# Reshaping an antibody interface with transmembrane protein 256

The starting design is an antibody Fv whose VH loops rest against a short loop and an adjoining helix of the target, transmembrane protein 256. All structures and binding outcomes here are computed predictions, not measurements.

Target sequence: MAAVVFRRVAGLSGALAVGLGAYGAHGFRRSDRDEYLKELFETANKYHFLHSLALLGVPHCRKPLLAGSLLTSGMVMFCGALYYQAVTGDPVFTRAAPFGGTMLIVGWAAMAL

Starting design: VH: QVQLVQSGAEVKKPGSSVKVSCKASGGITYIYVISWVRQAPGQGLEWMGWIIIEDGTTNYAQKFQGRVIITADESSNTAYMELNSLKSEDTAVYYCAKVMLTLDPFYLGPIPTGLDIWGQGTMVTVSS VL: DIVLTQTPLSLPVSLGDQASISCRSSQSLVDENGDNMLHWYLQKPGQSPKLLIYKGSRRFSGVPDRFSGSGSGTDFTLKISRVEAEDLGVYFCSQTDEDGRVTFGAGTKLELK

A model of the two together, with the target as the first chain:
């Protein structure tokens, strides 16, 4: 059932967000990277946490497959692009971040249906 | 650590031109914009212009419009500032500096903020 | 054209004193995100300027906590809680507008009595 899948995805994603947050605070923030890249990492991690929590609410929706798929896909695209640029300095995937963000917005809206 | 290394001091005659180079090296960084700032002996700082390294887009201070040409070579991480029609009052130390970027929380794009890494400066002396 | 007026132009101090430098802008320096786009630099004799404070009050990496920035809009202050010998030099305020254009104040020379 979709409810069980998204509950498990939320748990695994949340655990990863905690691990990346610890790396961000103790490893990445202390690196010699530019402040912009550090801010990208922190923004990616914040959205990663917030949308992992949102996925816990997906099992309560009228359309859990729609909301959960949009939130998961949007999170991967948005946070993935920002994490990638933060780690590598390369903005190649950052063009996809607005599309990922739009999927998150629509995913949140789908939770209201 | 990222460093900006500039070309050496130059002595020029009035009416000539000077071209100062600024090479970025070391560290992992996102260098998007380089600014040029000059300082006459015993005087304050004077912003000349900036360049976006990736596409060559420039913005010049009005005082230098028509005399300054800022260029960049993305493949070598090097910016150049050329000042034409030199006068004795152009005698100064010329600095390149990296523009520090901060994140726009809404558009997630870079906001130019301050000048966080400065080159060592290049003394240009204009005398007859 | 934005004009930055620094006061005083010369500030004689003894080591261990508190120092306070003012920068007044002809226009508000608040950007669209509510940030004060006013920055402070120190230029020690014979050296390039170094960034101390950005966005009015944020301390740049590696800057001692005895440096603090305050103010908003048009009036800004840099304070040094206990002046040390390495703090001597010329302090500049600077602004960045929405197009990335920069202006500097005239400078304040911090010097021993």

Numbering runs sequentially along each chain, rather than by an antibody scheme. CDR-H3 makes most of the contacts. VH Leu101, Leu103 and Pro110 gather around target Tyr36, while VH Leu108 reaches target Phe78. Target Asp34, in the loop, forms a salt bridge with VH Lys98 but also lies near the like charge of VH Asp116. From CDR-H1, VH Tyr30 leans on target Tyr36 and Leu37.

Each round modifies the reference, meaning the best design so far.

## Round 1: VH Y30L and L103Q

Following Y30L in CDR-H1 and L103Q in CDR-H3, the complex is predicted to be about as stable as the reference. VH Leu30 gives up the tyrosine's contacts with target Tyr36 and Leu37 and only grazes Gln85 and Gly89. VH Gln103 still lies against target Tyr36, Glu39 and Leu40, and its amide can hydrogen-bond to Thr43 and the Glu39 backbone. VH Tyr107 also replaces VH Leu108 on target Phe78. Gains and losses may cancel, and neither swap is kept.

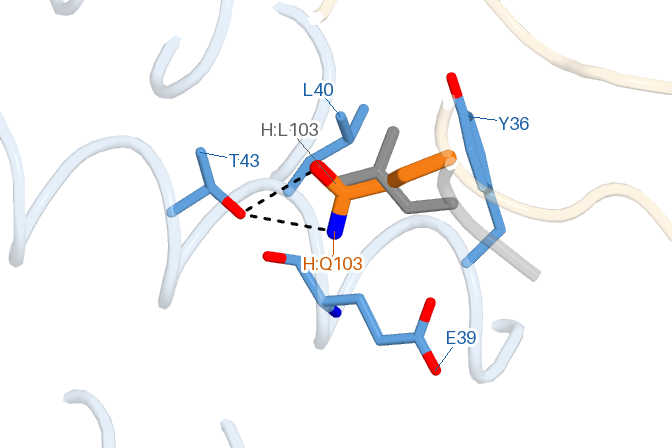
VH L103Q beside target Tyr36, Glu39, Leu40 and Thr43, with the old side chain gray, the new one orange and target residues blue. Throughout, dashed lines are the polar contacts of just the one model drawn; the text counts only contacts that most of the models share.

## Round 2: VH L103V

With L103V, computed binding comes out about equal to the reference. Valine covers the same target residues as leucine (Tyr36, Glu39, Leu40 and Thr43) and keeps the backbone hydrogen bond to Glu39. A shorter aliphatic side chain appears sufficient on this helix face, though no better, so VH Leu103 stays.

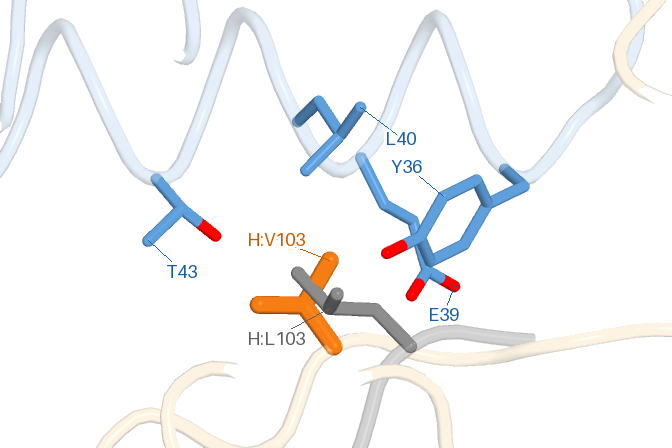
VH L103V with target Tyr36, Glu39, Leu40 and Thr43.

## Round 3: VH L108W

With L108W in CDR-H3, the binder roughly matches the reference in predicted binding. The leucine touches target Phe78, and the larger indole spans both Phe78 and Tyr47. That added aromatic contact brings no evident benefit, and the swap is dropped.

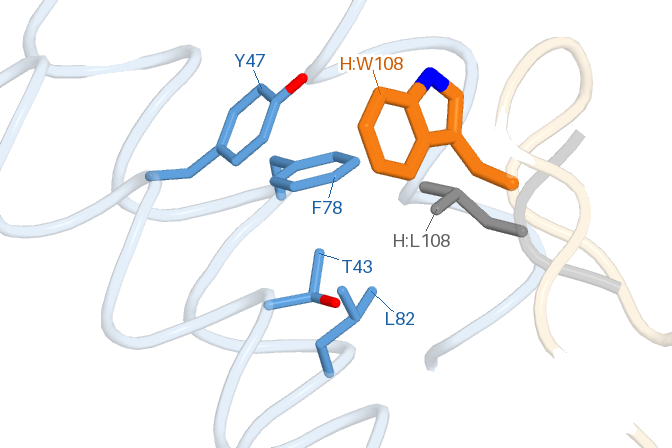
VH L108W with target Thr43, Tyr47, Phe78 and Leu82.

## Round 4: VH L101F

Introduced into CDR-H3 of the reference, L101F boosts predicted binding. Like the leucine, VH Phe101 rests on target Tyr36, but its backbone now hydrogen-bonds to target Asp34 and to the backbone of Tyr36. VH Ile28 also gains a main-chain hydrogen bond with target Asp34. A phenyl ring cannot make these bonds itself, so it probably helps by seating the loops more favorably. This design becomes the reference.

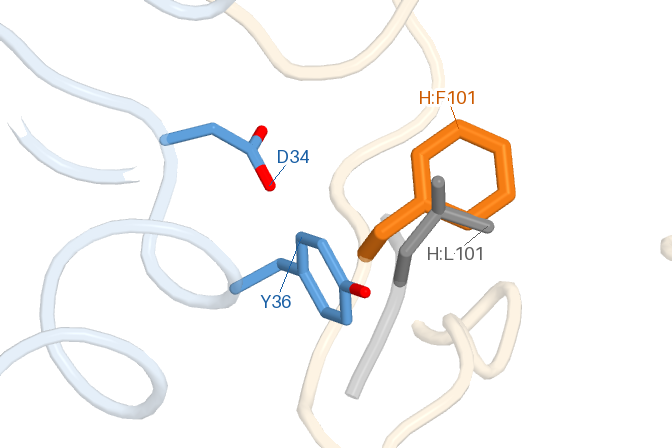
VH L101F with target Asp34 and Tyr36.

## Round 5: VH I28Q

In the prediction, the I28Q variant seems to bind far more strongly than the reference. VH Ile28, in CDR-H1, lies against target Arg33 and shares a backbone hydrogen bond with Asp34, whereas the glutamine merely brushes target Asp32. VH Tyr30 loses its contact with target Tyr36 as well.

These contacts do not explain so large a gain. Possibly a neutral, polar side chain suits the surroundings of this charged loop better than a hydrophobic one. I28Q is carried forward.

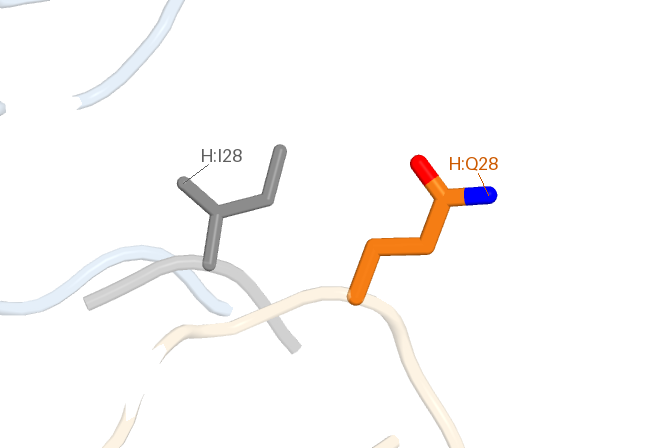
VH I28Q, with the old binder laid onto the new pose and no target residue near enough to be drawn.

## Round 6: VH G27N and K98L

The variant with G27N and K98L is expected to show far weaker binding than the reference. VH position 27, in CDR-H1, has no persistent target contact before or after. At the base of CDR-H3, leucine removes the salt bridge from VH Lys98 to target Asp34. The pose shifts, VH Phe101 loses its backbone bond to that aspartate, and VH Thr102 leaves target Glu35. The missing charge pair is the likelier cause, though the swaps are not tested apart. Both are discarded.

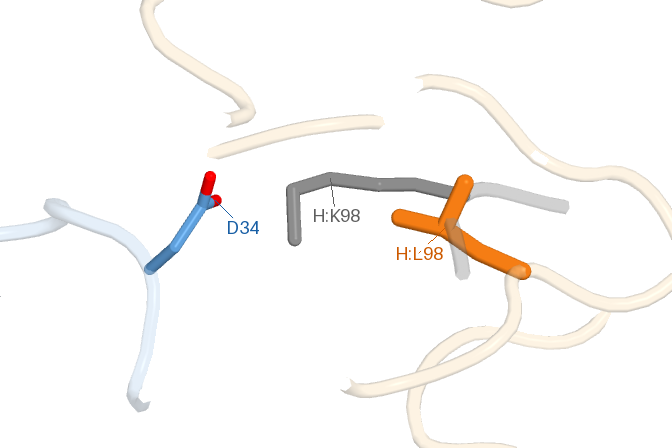
VH K98L with target Asp34.

## Round 7: VH L103I and P110S

Following L103I and P110S in CDR-H3, the modelled complex is far less stable. The contacts give no clear reason: VH Ile103 keeps the leucine's interactions with target Tyr36, Glu39 and Leu40, and VH Ser110 touches target Tyr36 as the proline does. Serine may loosen the loop or offer the ring too little surface, or isoleucine may fit poorly, although valine, also β-branched, is tolerated in round 2. The reference stands.

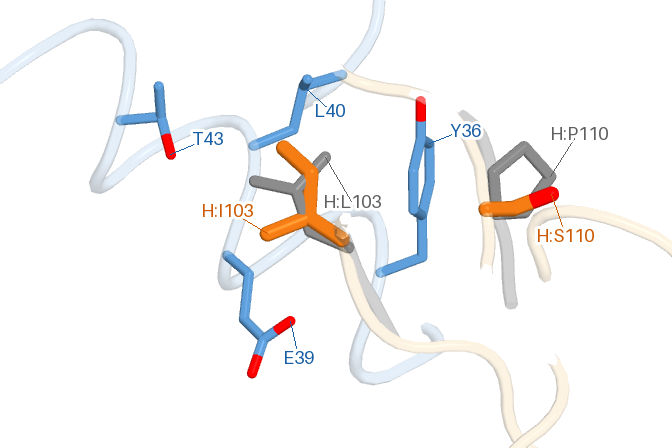
VH L103I and P110S with target Tyr36, Glu39, Leu40 and Thr43.

## Round 8: VH Y107S and P110K

With Y107S and P110K in CDR-H3, the binder is predicted to outperform the reference. Neither tyrosine nor serine at VH position 107 holds a steady contact here. VH Lys110 takes over the proline's place against target Tyr36, and VH Gln28 gains a backbone hydrogen bond to target Asp32.

Lysine's long methylene chain can lie along an aromatic ring, and its charge may suit this acidic stretch, but the credit cannot be divided between the swaps. Proline, at least, is dispensable. Both swaps enter the reference.

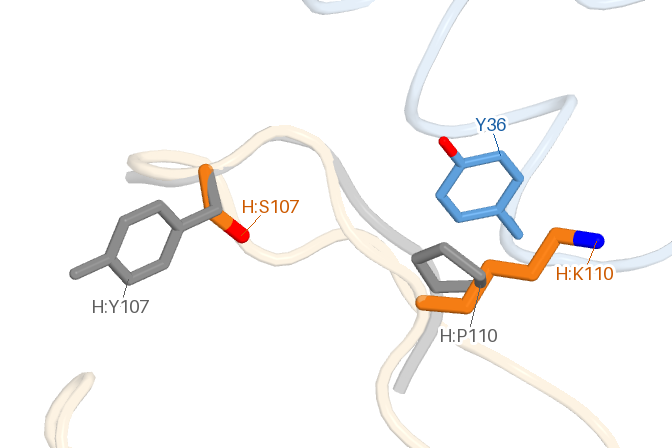
VH P110K and Y107S with target Tyr36.

## Round 9: VH Q28K and T102H

With Q28K and T102H, predicted binding comes out weaker than for the reference. VH Lys28 loses the backbone hydrogen bond to target Asp32 and scarcely reaches it. In CDR-H3, VH His102 keeps the threonine's contacts with target Glu35 and Glu39 and adds a hydrogen bond to Glu39. Either swap could be responsible, but a new bond and a positive charge near an aspartate clearly guarantee nothing. Neither is kept.

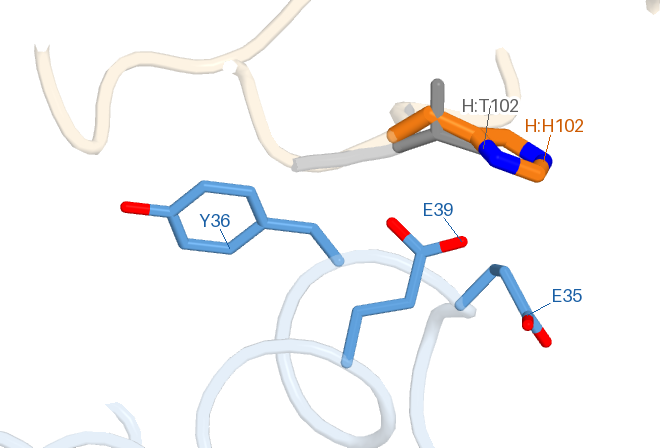
VH T102H with target Glu35, Tyr36 and Glu39.

## Round 10: VH T29Y

Placed in CDR-H1 of the reference, T29Y leaves predicted binding essentially unaltered. The threonine hydrogen-bonds to the backbone of target Asp32. The tyrosine instead lies across target Asp32 and Arg33 and bonds to Arg33, while VH Gln28 loses its bond to target Asp32. It looks like an even trade, and VH Thr29 stays.

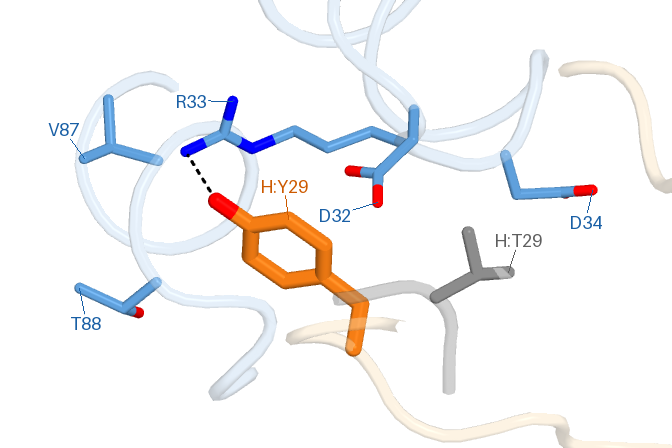
VH T29Y with target Asp32, Arg33, Asp34, Val87 and Thr88.

## Round 11: VH L103H

As modelled, the L103H variant appears to bind far less strongly than the reference. Histidine retains the leucine's contacts with target Tyr36, Glu39 and Leu40 and even adds a hydrogen bond to Thr43, so lost contacts are not the explanation. Polarity alone seems unlikely too, since glutamine is tolerated alongside Y30L in round 1. Perhaps a rigid, polar ring fits this helix face poorly and is costly to strip of water. VH Leu103 is retained.

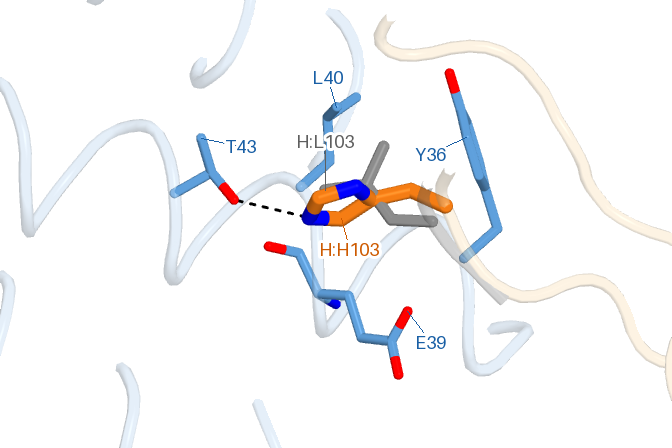
VH L103H with target Tyr36, Glu39, Leu40 and Thr43.

## Round 12: VH G109Y and D116S

The variant with G109Y and D116S, both in CDR-H3, is expected to bind more weakly than the reference. VH position 109 only skims target Tyr36, whether glycine or tyrosine. VH Ser116 removes the like charge near target Asp34 and makes no lasting contact of its own. That should ease repulsion, but the loop may need glycine's flexibility, or the aspartate may support its base. Both swaps are set aside.

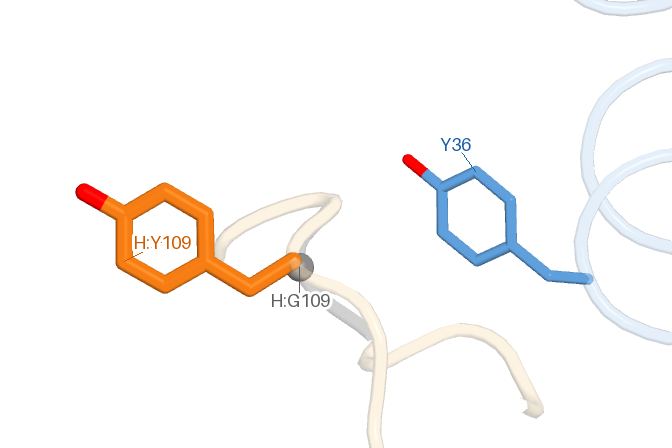
VH G109Y with target Tyr36.

## Round 13: VH Q28I and K110P

Following Q28I and K110P, which restore two starting residues, the complex is predicted to be less stable. VH Ile28 exchanges the backbone bond to target Asp32 for contact with Arg33. VH Pro110 sits on target Tyr36 as the lysine does, and VH Phe101 regains packing against that ring. The result agrees with rounds 5 and 8, although it isolates neither reversal. The reference is unchanged.

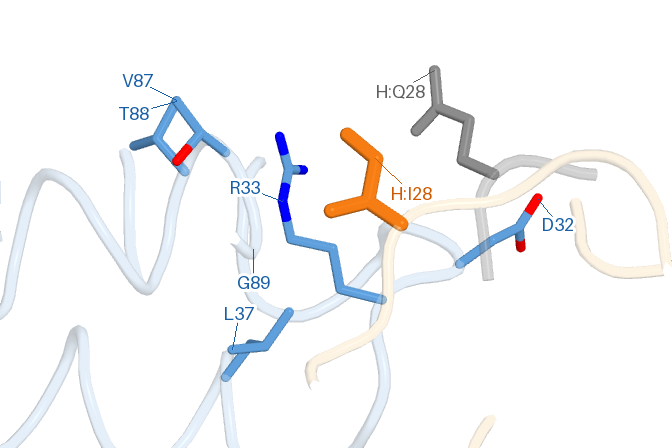
VH Q28I with target Asp32, Arg33, Leu37, Val87, Thr88 and Gly89.

## Round 14: VH M100N

With M100N in CDR-H3, computed binding comes out far weaker than for the reference. Methionine lies against target Glu35, while the shorter asparagine hardly reaches target Asp34 or Glu35. Glutamate has a nonpolar stem beneath its charge, and a long, flexible, hydrophobic side chain probably covers it better than a short amide can. VH Met100 stays.

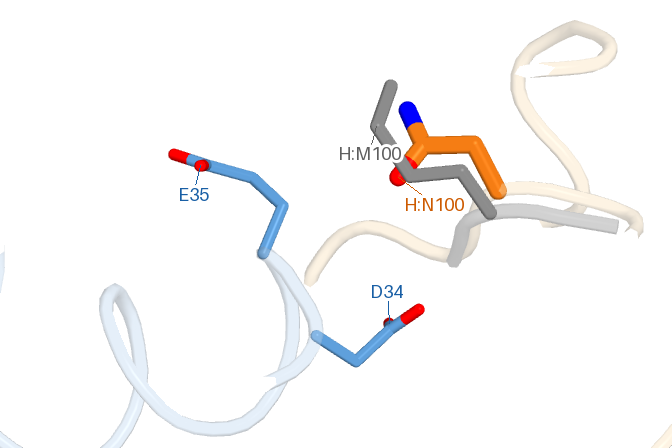
VH M100N with target Asp34 and Glu35.

## The final design

The best design overall comes from round 8 and carries VH I28Q, L101F, Y107S and P110K. It is predicted to bind far better than the start, with a confidently modelled interface.

Final design: VH: QVQLVQSGAEVKKPGSSVKVSCKASGGQTYIYVISWVRQAPGQGLEWMGWIIIEDGTTNYAQKFQGRVIITADESSNTAYMELNSLKSEDTAVYYCAKVMFTLDPFSLGKIPTGLDIWGQGTMVTVSS VL: DIVLTQTPLSLPVSLGDQASISCRSSQSLVDENGDNMLHWYLQKPGQSPKLLIYKGSRRFSGVPDRFSGSGSGTDFTLKISRVEAEDLGVYFCSQTDEDGRVTFGAGTKLELK

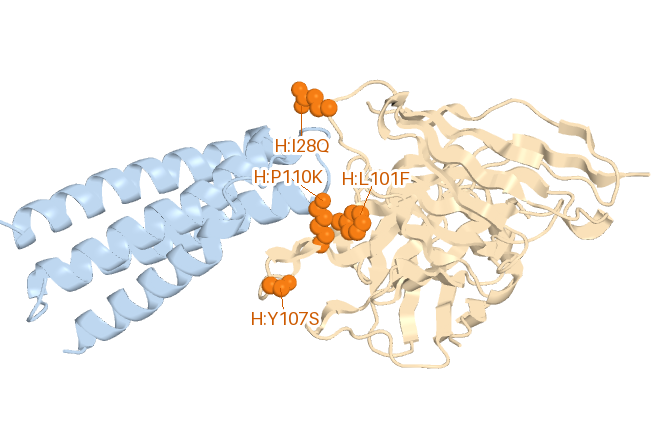
The whole final complex, with the target pale blue, the binder pale orange and the side chains that differ from the start as orange spheres.

## What this target wants from a binder

The predictions favor a binder that follows the target from Asp32 to Leu40, pairing with its acids and surrounding Tyr36. VH Gln28 and Thr29 hydrogen-bond with target Asp32, and VH Lys98 pairs with target Asp34. VL contributes too: its framework Tyr54 bonds to target Glu35, and its CDR-L2 Arg58 forms a salt bridge with target Glu39.

Single swaps give the firmest guidance. In VH they favor neutral, polar glutamine at 28, long, hydrophobic methionine at 100, aromatic phenylalanine at 101, and leucine or valine at 103. Paired swaps more tentatively support a positive charge at 98, serine at 107 together with lysine at 110, and keeping Gly109 and Asp116.

The predictions argue against VH histidine at 103 or asparagine at 100, and against the pairs G27N with K98L, L103I with P110S, and Q28K with T102H. Larger aromatics at VH 29 or 108 add contact without predicted benefit. On this surface, extra contacts seem to matter less than side chains that let the VH backbone settle against the target's acidic loop and the start of its helix.